An arginine stands on a helix in the middle of the binding site, with acidic side chains to one side and a stretch of tyrosine, leucine and proline to the other. It belongs to our target, the B5 domain of the phenylalanine--tRNA ligase beta subunit from Geobacillus kaustophilus.

Target sequence: QDSVVVTVTLERINGVLGTAMSKEEVAAILSNLQFPFTEDNGTFTIHVPSRRRDIAIEEDIIEEVARLYGYDRLPA

The starting design, a 91-residue minibinder that meets the target with its first and third helices: MTEKEKLIAEASDLGKKVIEKVDNIDDVPTSEQRLEILAELLGQLNEMRDKAKGVLPEKEFKKIEAHLNVLYMIAVLASKRVARLAAEAAQ

Predicted complex (target, then binder):
Amino acid sequence: QDSVVVTVTLERINGVLGTAMSKEEVAAILSNLQFPFTEDNGTFTIHVPSRRRDIAIEEDIIEEVARLYGYDRLPA
Amino acid sequence: MTEKEKLIAEASDLGKKVIEKVDNIDDVPTSEQRLEILAELLGQLNEMRDKAKGVLPEKEFKKIEAHLNVLYMIAVLASKRVARLAAEAAQ
Repeated sequence: QDSVVVTVTLERINGVLGTAMSKEEVAAILSNLQFPFTEDNGTFTIHVPSRRRDIAIEEDIIEEVARLYGYDRLPA
Repeated sequence: MTEKEKLIAEASDLGKKVIEKVDNIDDVPTSEQRLEILAELLGQLNEMRDKAKGVLPEKEFKKIEAHLNVLYMIAVLASKRVARLAAEAAQ
């Protein structure tokens, strides 16, 4: 299977997670995941590498974003 | 340690556990075992929220609650993915 393309909006990500991330924060997370992406007007188009066959739909992306967001925001 | 400091340390440890378990959930051999682990995490997060509500002043509780809610959604999303993939495999 070739790489998978997933789209998701900033609004959708924040709506599901109850967060207020900026598109820059989400972009930084996607960069840390090493997922190539483009962003236009709050919509992310993400090219999921074949090494991540578990990621196929927008909810999978939201899970990954949430995991890295939560890691950075753990109570001290 | 004060009760507040102890609770914050416990919440931090639980957060690390949630992220590690979700990050490595695919290493668990069966979908049934994966779902059991995730359900346990959801229960632990609910218990932590209830405990924090009884210990922390409202402003600090709301901050911890926001973090616990994100962790809860992480486990929920992982549970839905595991269940979806298991259902597809059973076809």

All structures and outcomes here come from computation rather than measurement. Each step makes one or more swaps in the incumbent, the best design so far, and is judged against it.

Q: The binder's Asp23, on helix 1, forms a salt bridge with target Arg67, and its Lys80, on helix 3, forms another with target Glu59. What happens with serine in place of Asp23 and arginine in place of Lys80?

A: Predicted binding is greatly reduced, and no reliable bound arrangement emerges. Losing the charge opposite Arg67 is a plausible cause, but either swap could be responsible.

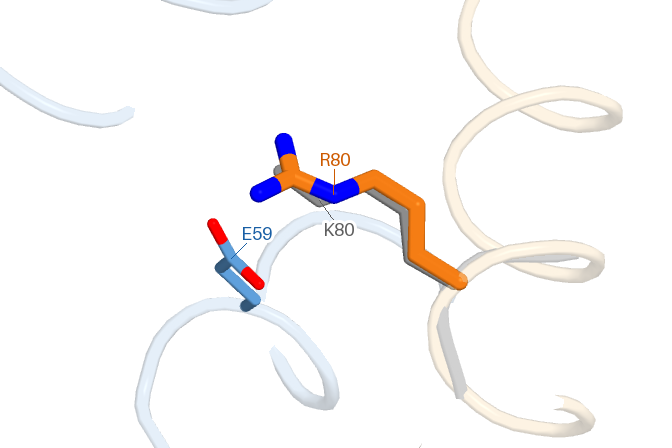
Arginine in place of Lys80, overlaid on the earlier pose near target Glu59, with the old side chain gray, the new one orange and target residues blue. In every panel, a dashed line is a polar contact in that particular model; the description keeps to bonds found in a majority of the models.

Q: Suppose arginine in place of Lys80, the partner of target Glu59, comes instead with lysine in place of Ala9, a helix 1 residue without steady target contact?

A: The pair is computed to be unfavorable, and the complex is uncertain. Suspicion falls on the recurring arginine, whose broader tip may suit Glu59 less well, though neither step isolates it.

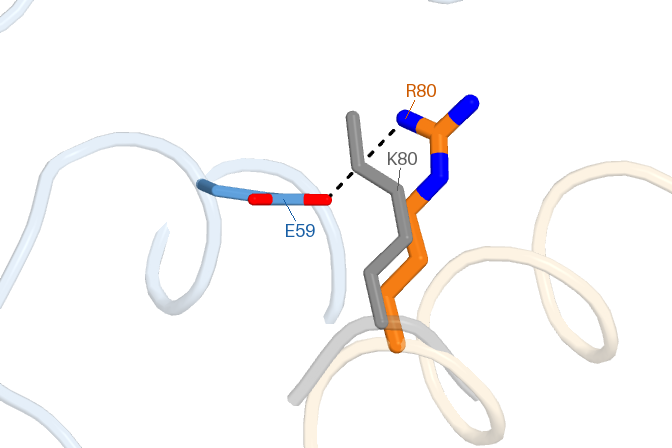
Arginine in place of Lys80, with target Glu59.

Q: Leu77 on helix 3 rests against target Glu59, Ile62 and Glu63. What does valine in place of Leu77 do?

A: It is predicted to be strongly deleterious, leaving the binder without a dependable placement. Valine is shorter and less comfortable in a helix, and probably cannot reach Ile62 and the glutamates' carbon stems.

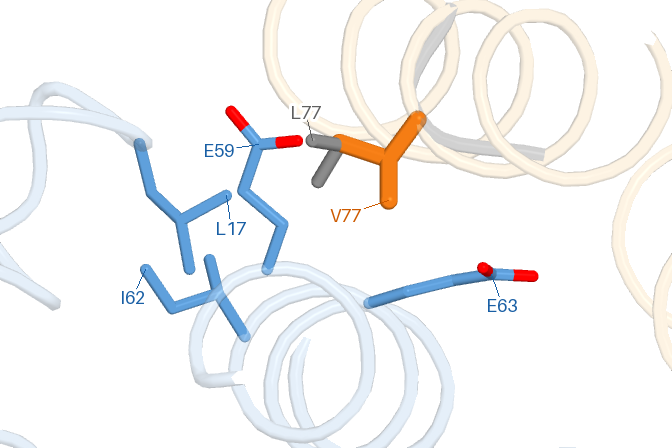
Valine in place of Leu77, overlaid on the earlier pose, with target Leu17, Glu59, Ile62 and Glu63.

Q: Ser12 on helix 1 hydrogen-bonds to the backbone of target Pro75, while Ala78 on helix 3 grazes target Glu63. How about isoleucine in place of Ser12 and tyrosine in place of Ala78?

A: Predicted binding falls sharply, and the docking is unresolved. Isoleucine's side chain cannot make that hydrogen bond, and tyrosine may crowd the target helix; either could explain it.

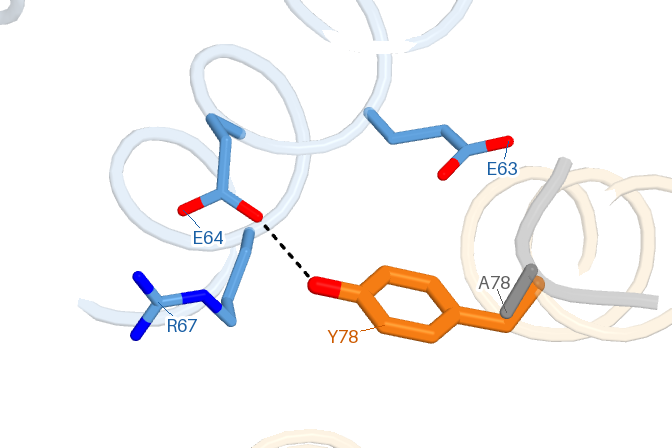
Tyrosine in place of Ala78, with target Glu63, Glu64 and Arg67.

Q: Arg84, late in helix 3, lies against target Ile57 and forms a salt bridge with target Asp60. What follows from tryptophan in place of Arg84?

A: The swap is computed to be highly unfavorable, with no trustworthy complex. A ring might still cover Ile57, but it offers Asp60 no opposite charge.

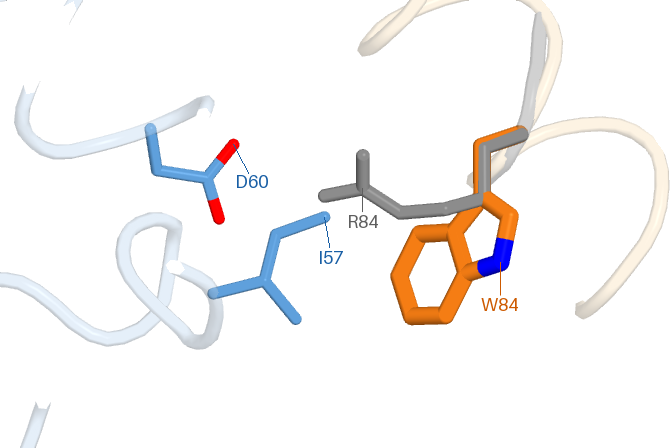
Tryptophan in place of Arg84, overlaid on the earlier pose, with target Ile57 and Asp60.

Q: The binder's His67, on helix 3, touches target Arg73 and Pro75 and hydrogen-bonds to the Arg73 backbone. What follows from tryptophan in place of His67?

A: Predicted binding is greatly improved, and this variant becomes the incumbent. Trp67 keeps those contacts, adds a hydrogen bond to the backbone of target Gly70 and reaches target Leu74. Binder Val70 also gains contact with target Ala66. The larger ring likely covers this partly nonpolar stretch more fully while still offering a polar NH.

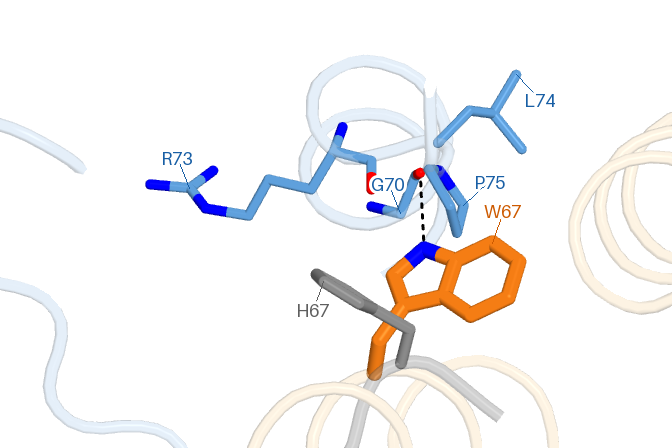
Tryptophan in place of His67, with target Gly70, Arg73, Leu74 and Pro75.

Q: With Trp67 carried forward, what does serine in place of Asp23 do alone, at the salt bridge to target Arg67?

A: It is predicted to be severely deleterious, and the binder's position becomes doubtful. In this setting, a small hydroxyl apparently cannot stand in for the charge pair.

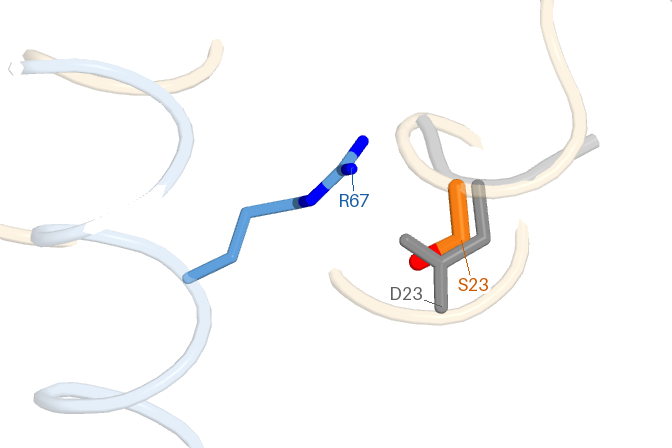
Serine in place of Asp23, overlaid on the earlier pose, with target Arg67.

Q: Binder Leu77 sits among target Glu59, Ile62 and Glu63. How does arginine in place of Leu77 fare?

A: Predicted binding is much reduced, with no credible bound structure. Despite the acidic neighbors, this spot seems to reward nonpolar fit. Together with valine, arginine suggests that both leucine's shape and its greasiness matter.

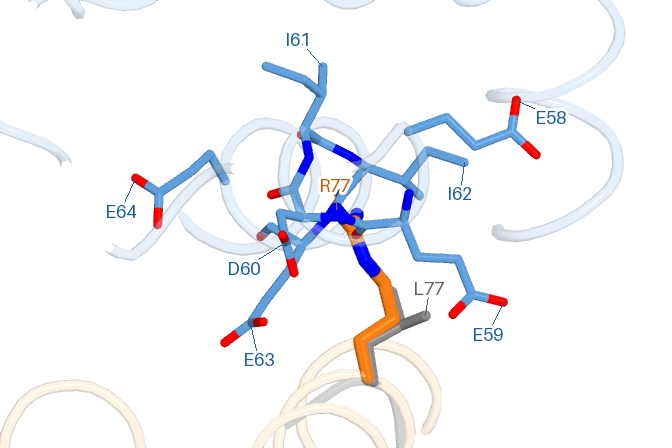
Arginine in place of Leu77, overlaid on the earlier pose, with target residues Glu58 through Glu64.

Q: Asp27 on helix 1 has no lasting contact with the target. What comes of glutamate in place of Asp27?

A: The swap is computed to be favorable and joins the incumbent. Glu27 makes no steady contact either, so the interface does not explain the gain. Glutamate's greater liking for helices is one possibility.

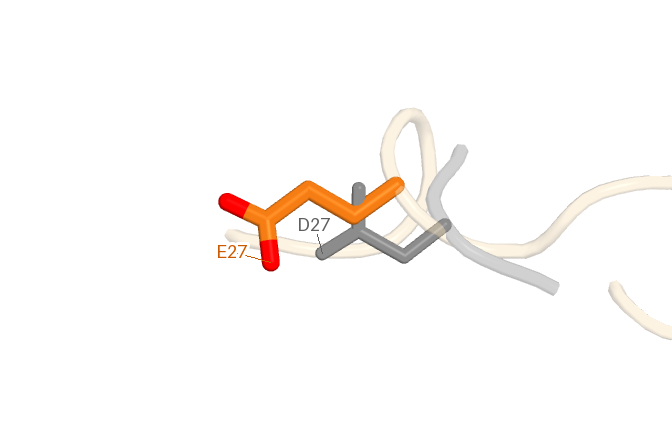
Glutamate in place of Asp27, with no target residue near enough to draw.

Q: Gly15 on helix 1 just brushes target Leu74. What about alanine in place of Gly15?

A: Predicted binding is reduced. Ala15 still only brushes Leu74, and binder Ser12 loses its hydrogen bond to the target Pro75 backbone. The added methyl may nudge that loop out of position.

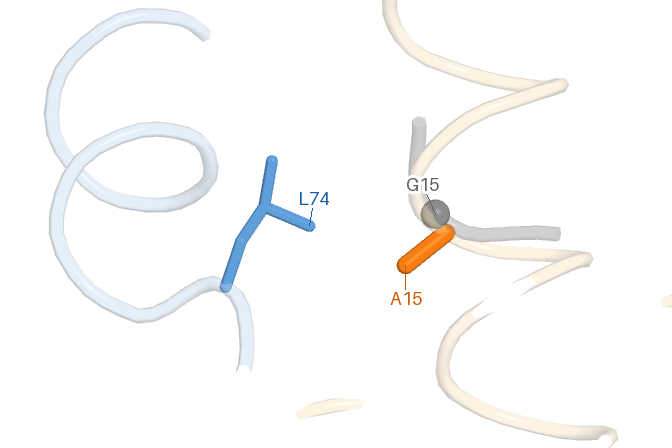
Alanine in place of Gly15, with target Leu74.

Q: Ile74, midway along helix 3, leans on target Ala66 and Arg67. What is the effect of proline in place of Ile74?

A: It is computed to be very unfavorable, and no convincing complex forms. Proline lacks the backbone NH a helix needs, so it probably distorts the binder's main contact helix.

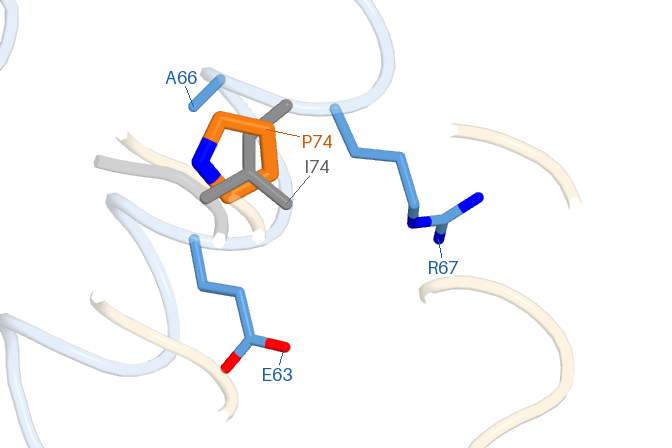
Proline in place of Ile74, with target Glu63, Ala66 and Arg67.

Q: And threonine in place of Ile74, at that same contact with Ala66 and Arg67, plus valine in place of Leu7, a helix 1 residue with no steady target partner?

A: The pair is predicted to be beneficial, and both swaps are kept. Thr74 touches Arg67 but gives up Ala66. Elsewhere, binder Ile19 meets target Arg67, binder Ile64 meets target Pro75, and binder Arg81 gains a salt bridge to target Asp54. A smaller residue at 74 may let the helices settle differently, though Val7 could contribute too.

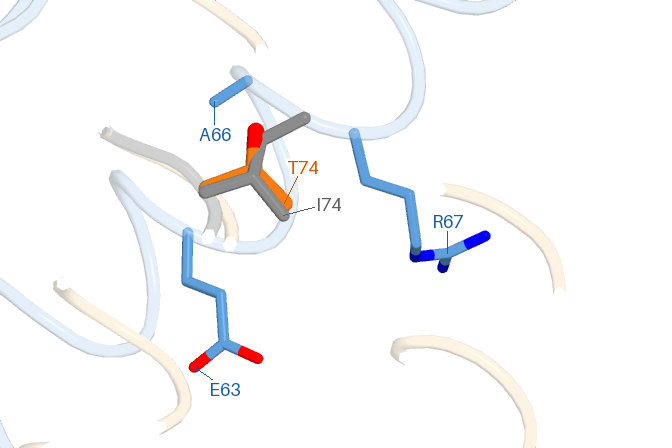
Threonine in place of Ile74, with target Glu63, Ala66 and Arg67.

Q: On helix 3, Ala78 skims target Glu63 and Leu85 lies against target Asp54. What happens with phenylalanine in place of Ala78 and lysine in place of Leu85?

A: Predicted binding drops steeply. Phe78 and binder Thr74 now press on Glu63, while Lys85 stays against Asp54 and hydrogen-bonds to the target Arg53 backbone. Binder Arg81 bonds to the target Asp60 backbone but approaches the like-charged target Arg52, and binder Asp23 loses its close packing with target Arg67. Bulk at 78 may shift the interface, although the lysine's share is unknown.

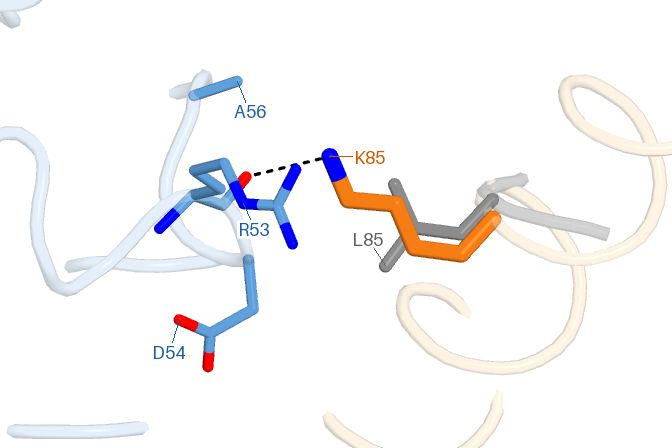
Lysine in place of Leu85, with target Arg53, Asp54 and Ala56.

Q: Ile19 on helix 1 contacts target Arg67 and Tyr71, and binder Ala78 scarcely reaches target Glu63. How about tryptophan in place of Ile19 with lysine in place of Ala78?

A: The combination is predicted to be deleterious. Trp19 hydrogen-bonds to the Arg67 backbone and touches target Gly70, Tyr71 and Leu74. Lys78 forms a salt bridge with Glu63, as does binder Arg81 with target Asp60. Yet Arg81 again nears target Arg52, and binder Ser12 and Asp23 lose packing against target Pro75 and Arg67, respectively. The resemblance to the previous step hints that a long side chain at 78 displaces the binder.

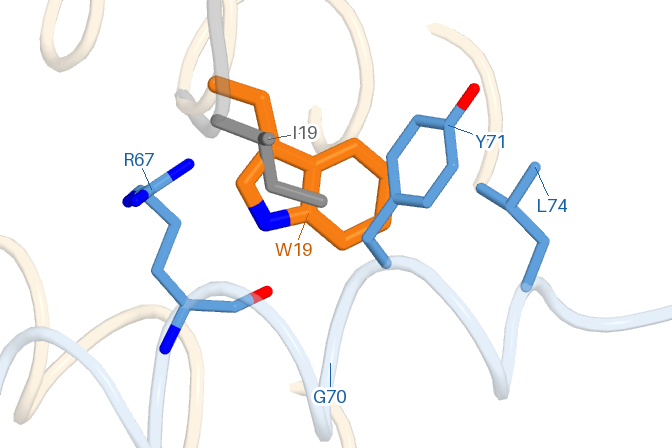
Tryptophan in place of Ile19, with target Arg67, Gly70, Tyr71 and Leu74.

Q: What if tryptophan in place of Ile19, beside target Arg67 and Tyr71, comes with serine in place of Asp23, the salt-bridge partner of Arg67?

A: Predicted binding is improved, and both swaps enter the incumbent. Trp19 lies against Arg67 and Tyr71, Ser23 hydrogen-bonds to Arg67, and binder Leu71 gains contact with target Gly70. Each swap has appeared in a losing variant, so context seems to matter. Perhaps a ring against the arginine makes a small neutral partner at 23 sufficient, but neither swap is tested alone in this background.

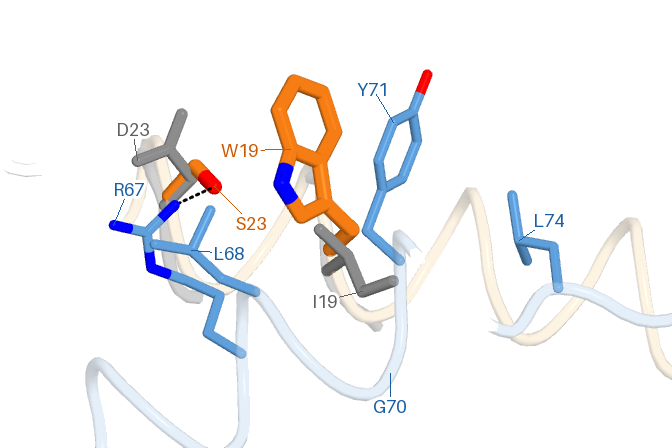
Tryptophan in place of Ile19 and serine in place of Asp23, with target Arg67, Leu68, Gly70, Tyr71 and Leu74.

Q: Asp26 on helix 1 sits near target Asp54, which carries the same charge. What does tyrosine in place of Asp26 do?

A: Predicted binding is essentially unchanged, so the incumbent stays. Tyr26 makes only glancing contact with Asp54, binder Ser23 nestles against target Arg67, and binder Arg81 bonds to the target Asp60 backbone while nearing target Arg52. The original repulsion may be mild, or its relief offset.

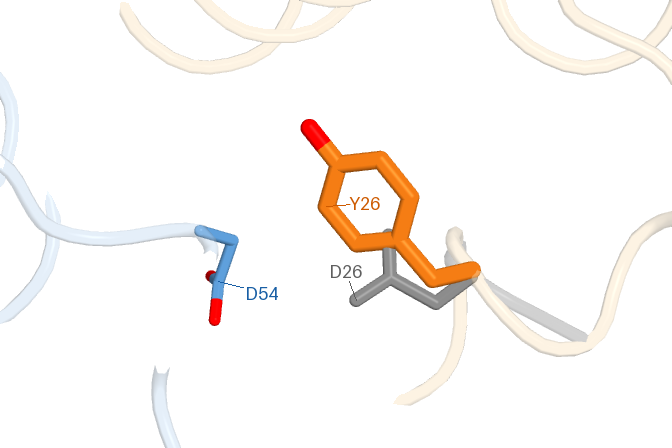
Tyrosine in place of Asp26, with target Asp54.

The best design overall carries Val7, Trp19, Ser23, Glu27, Trp67 and Thr74. Its predicted binding is greatly improved over the start, and its interface is modelled with confidence.

Final sequence: MTEKEKVIAEASDLGKKVWEKVSNIDEVPTSEQRLEILAELLGQLNEMRDKAKGVLPEKEFKKIEAWLNVLYMTAVLASKRVARLAAEAAQ

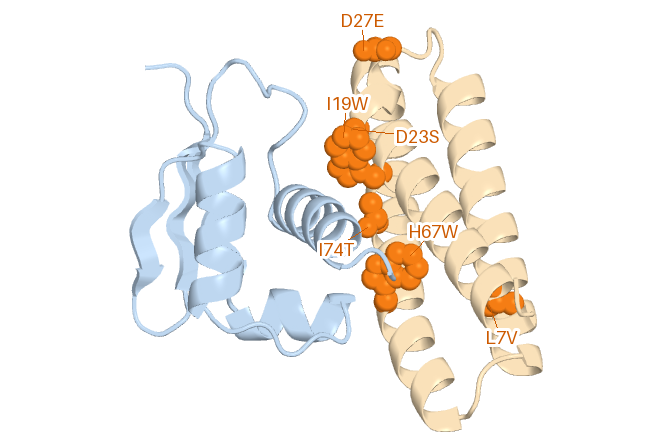
The whole final complex, with the target pale blue, the binder pale orange and the side chains that differ from the start as orange spheres.

What, then, does this target want from a binder? Along helix 3, the predictions favor tryptophan at 67 against the target's Gly70 to Pro75 stretch, and leucine at 77 against target Ile62. They favor positive charges facing the target's acidic patch: binder Lys80 opposite Glu59, Arg81 opposite Asp54 and Glu63, and Arg84 opposite Asp60, although Arg81's role is inferred from contacts alone.

On helix 1, they favor Ser12 bonded to the target backbone and glycine at 15. Target Arg67 is best served by binder Trp19 and Ser23 together, or otherwise by an aspartate at 23. Threonine at binder position 74 also touches that arginine and is favored in company with Val7, while Glu27 helps without any steady contact.

The predictions argue against proline within helix 3, valine or arginine at 77, and trading the charge at 84 for a ring. Position 78 is probably best kept small, since every variant with a larger residue there fares worse, though each also carries another swap.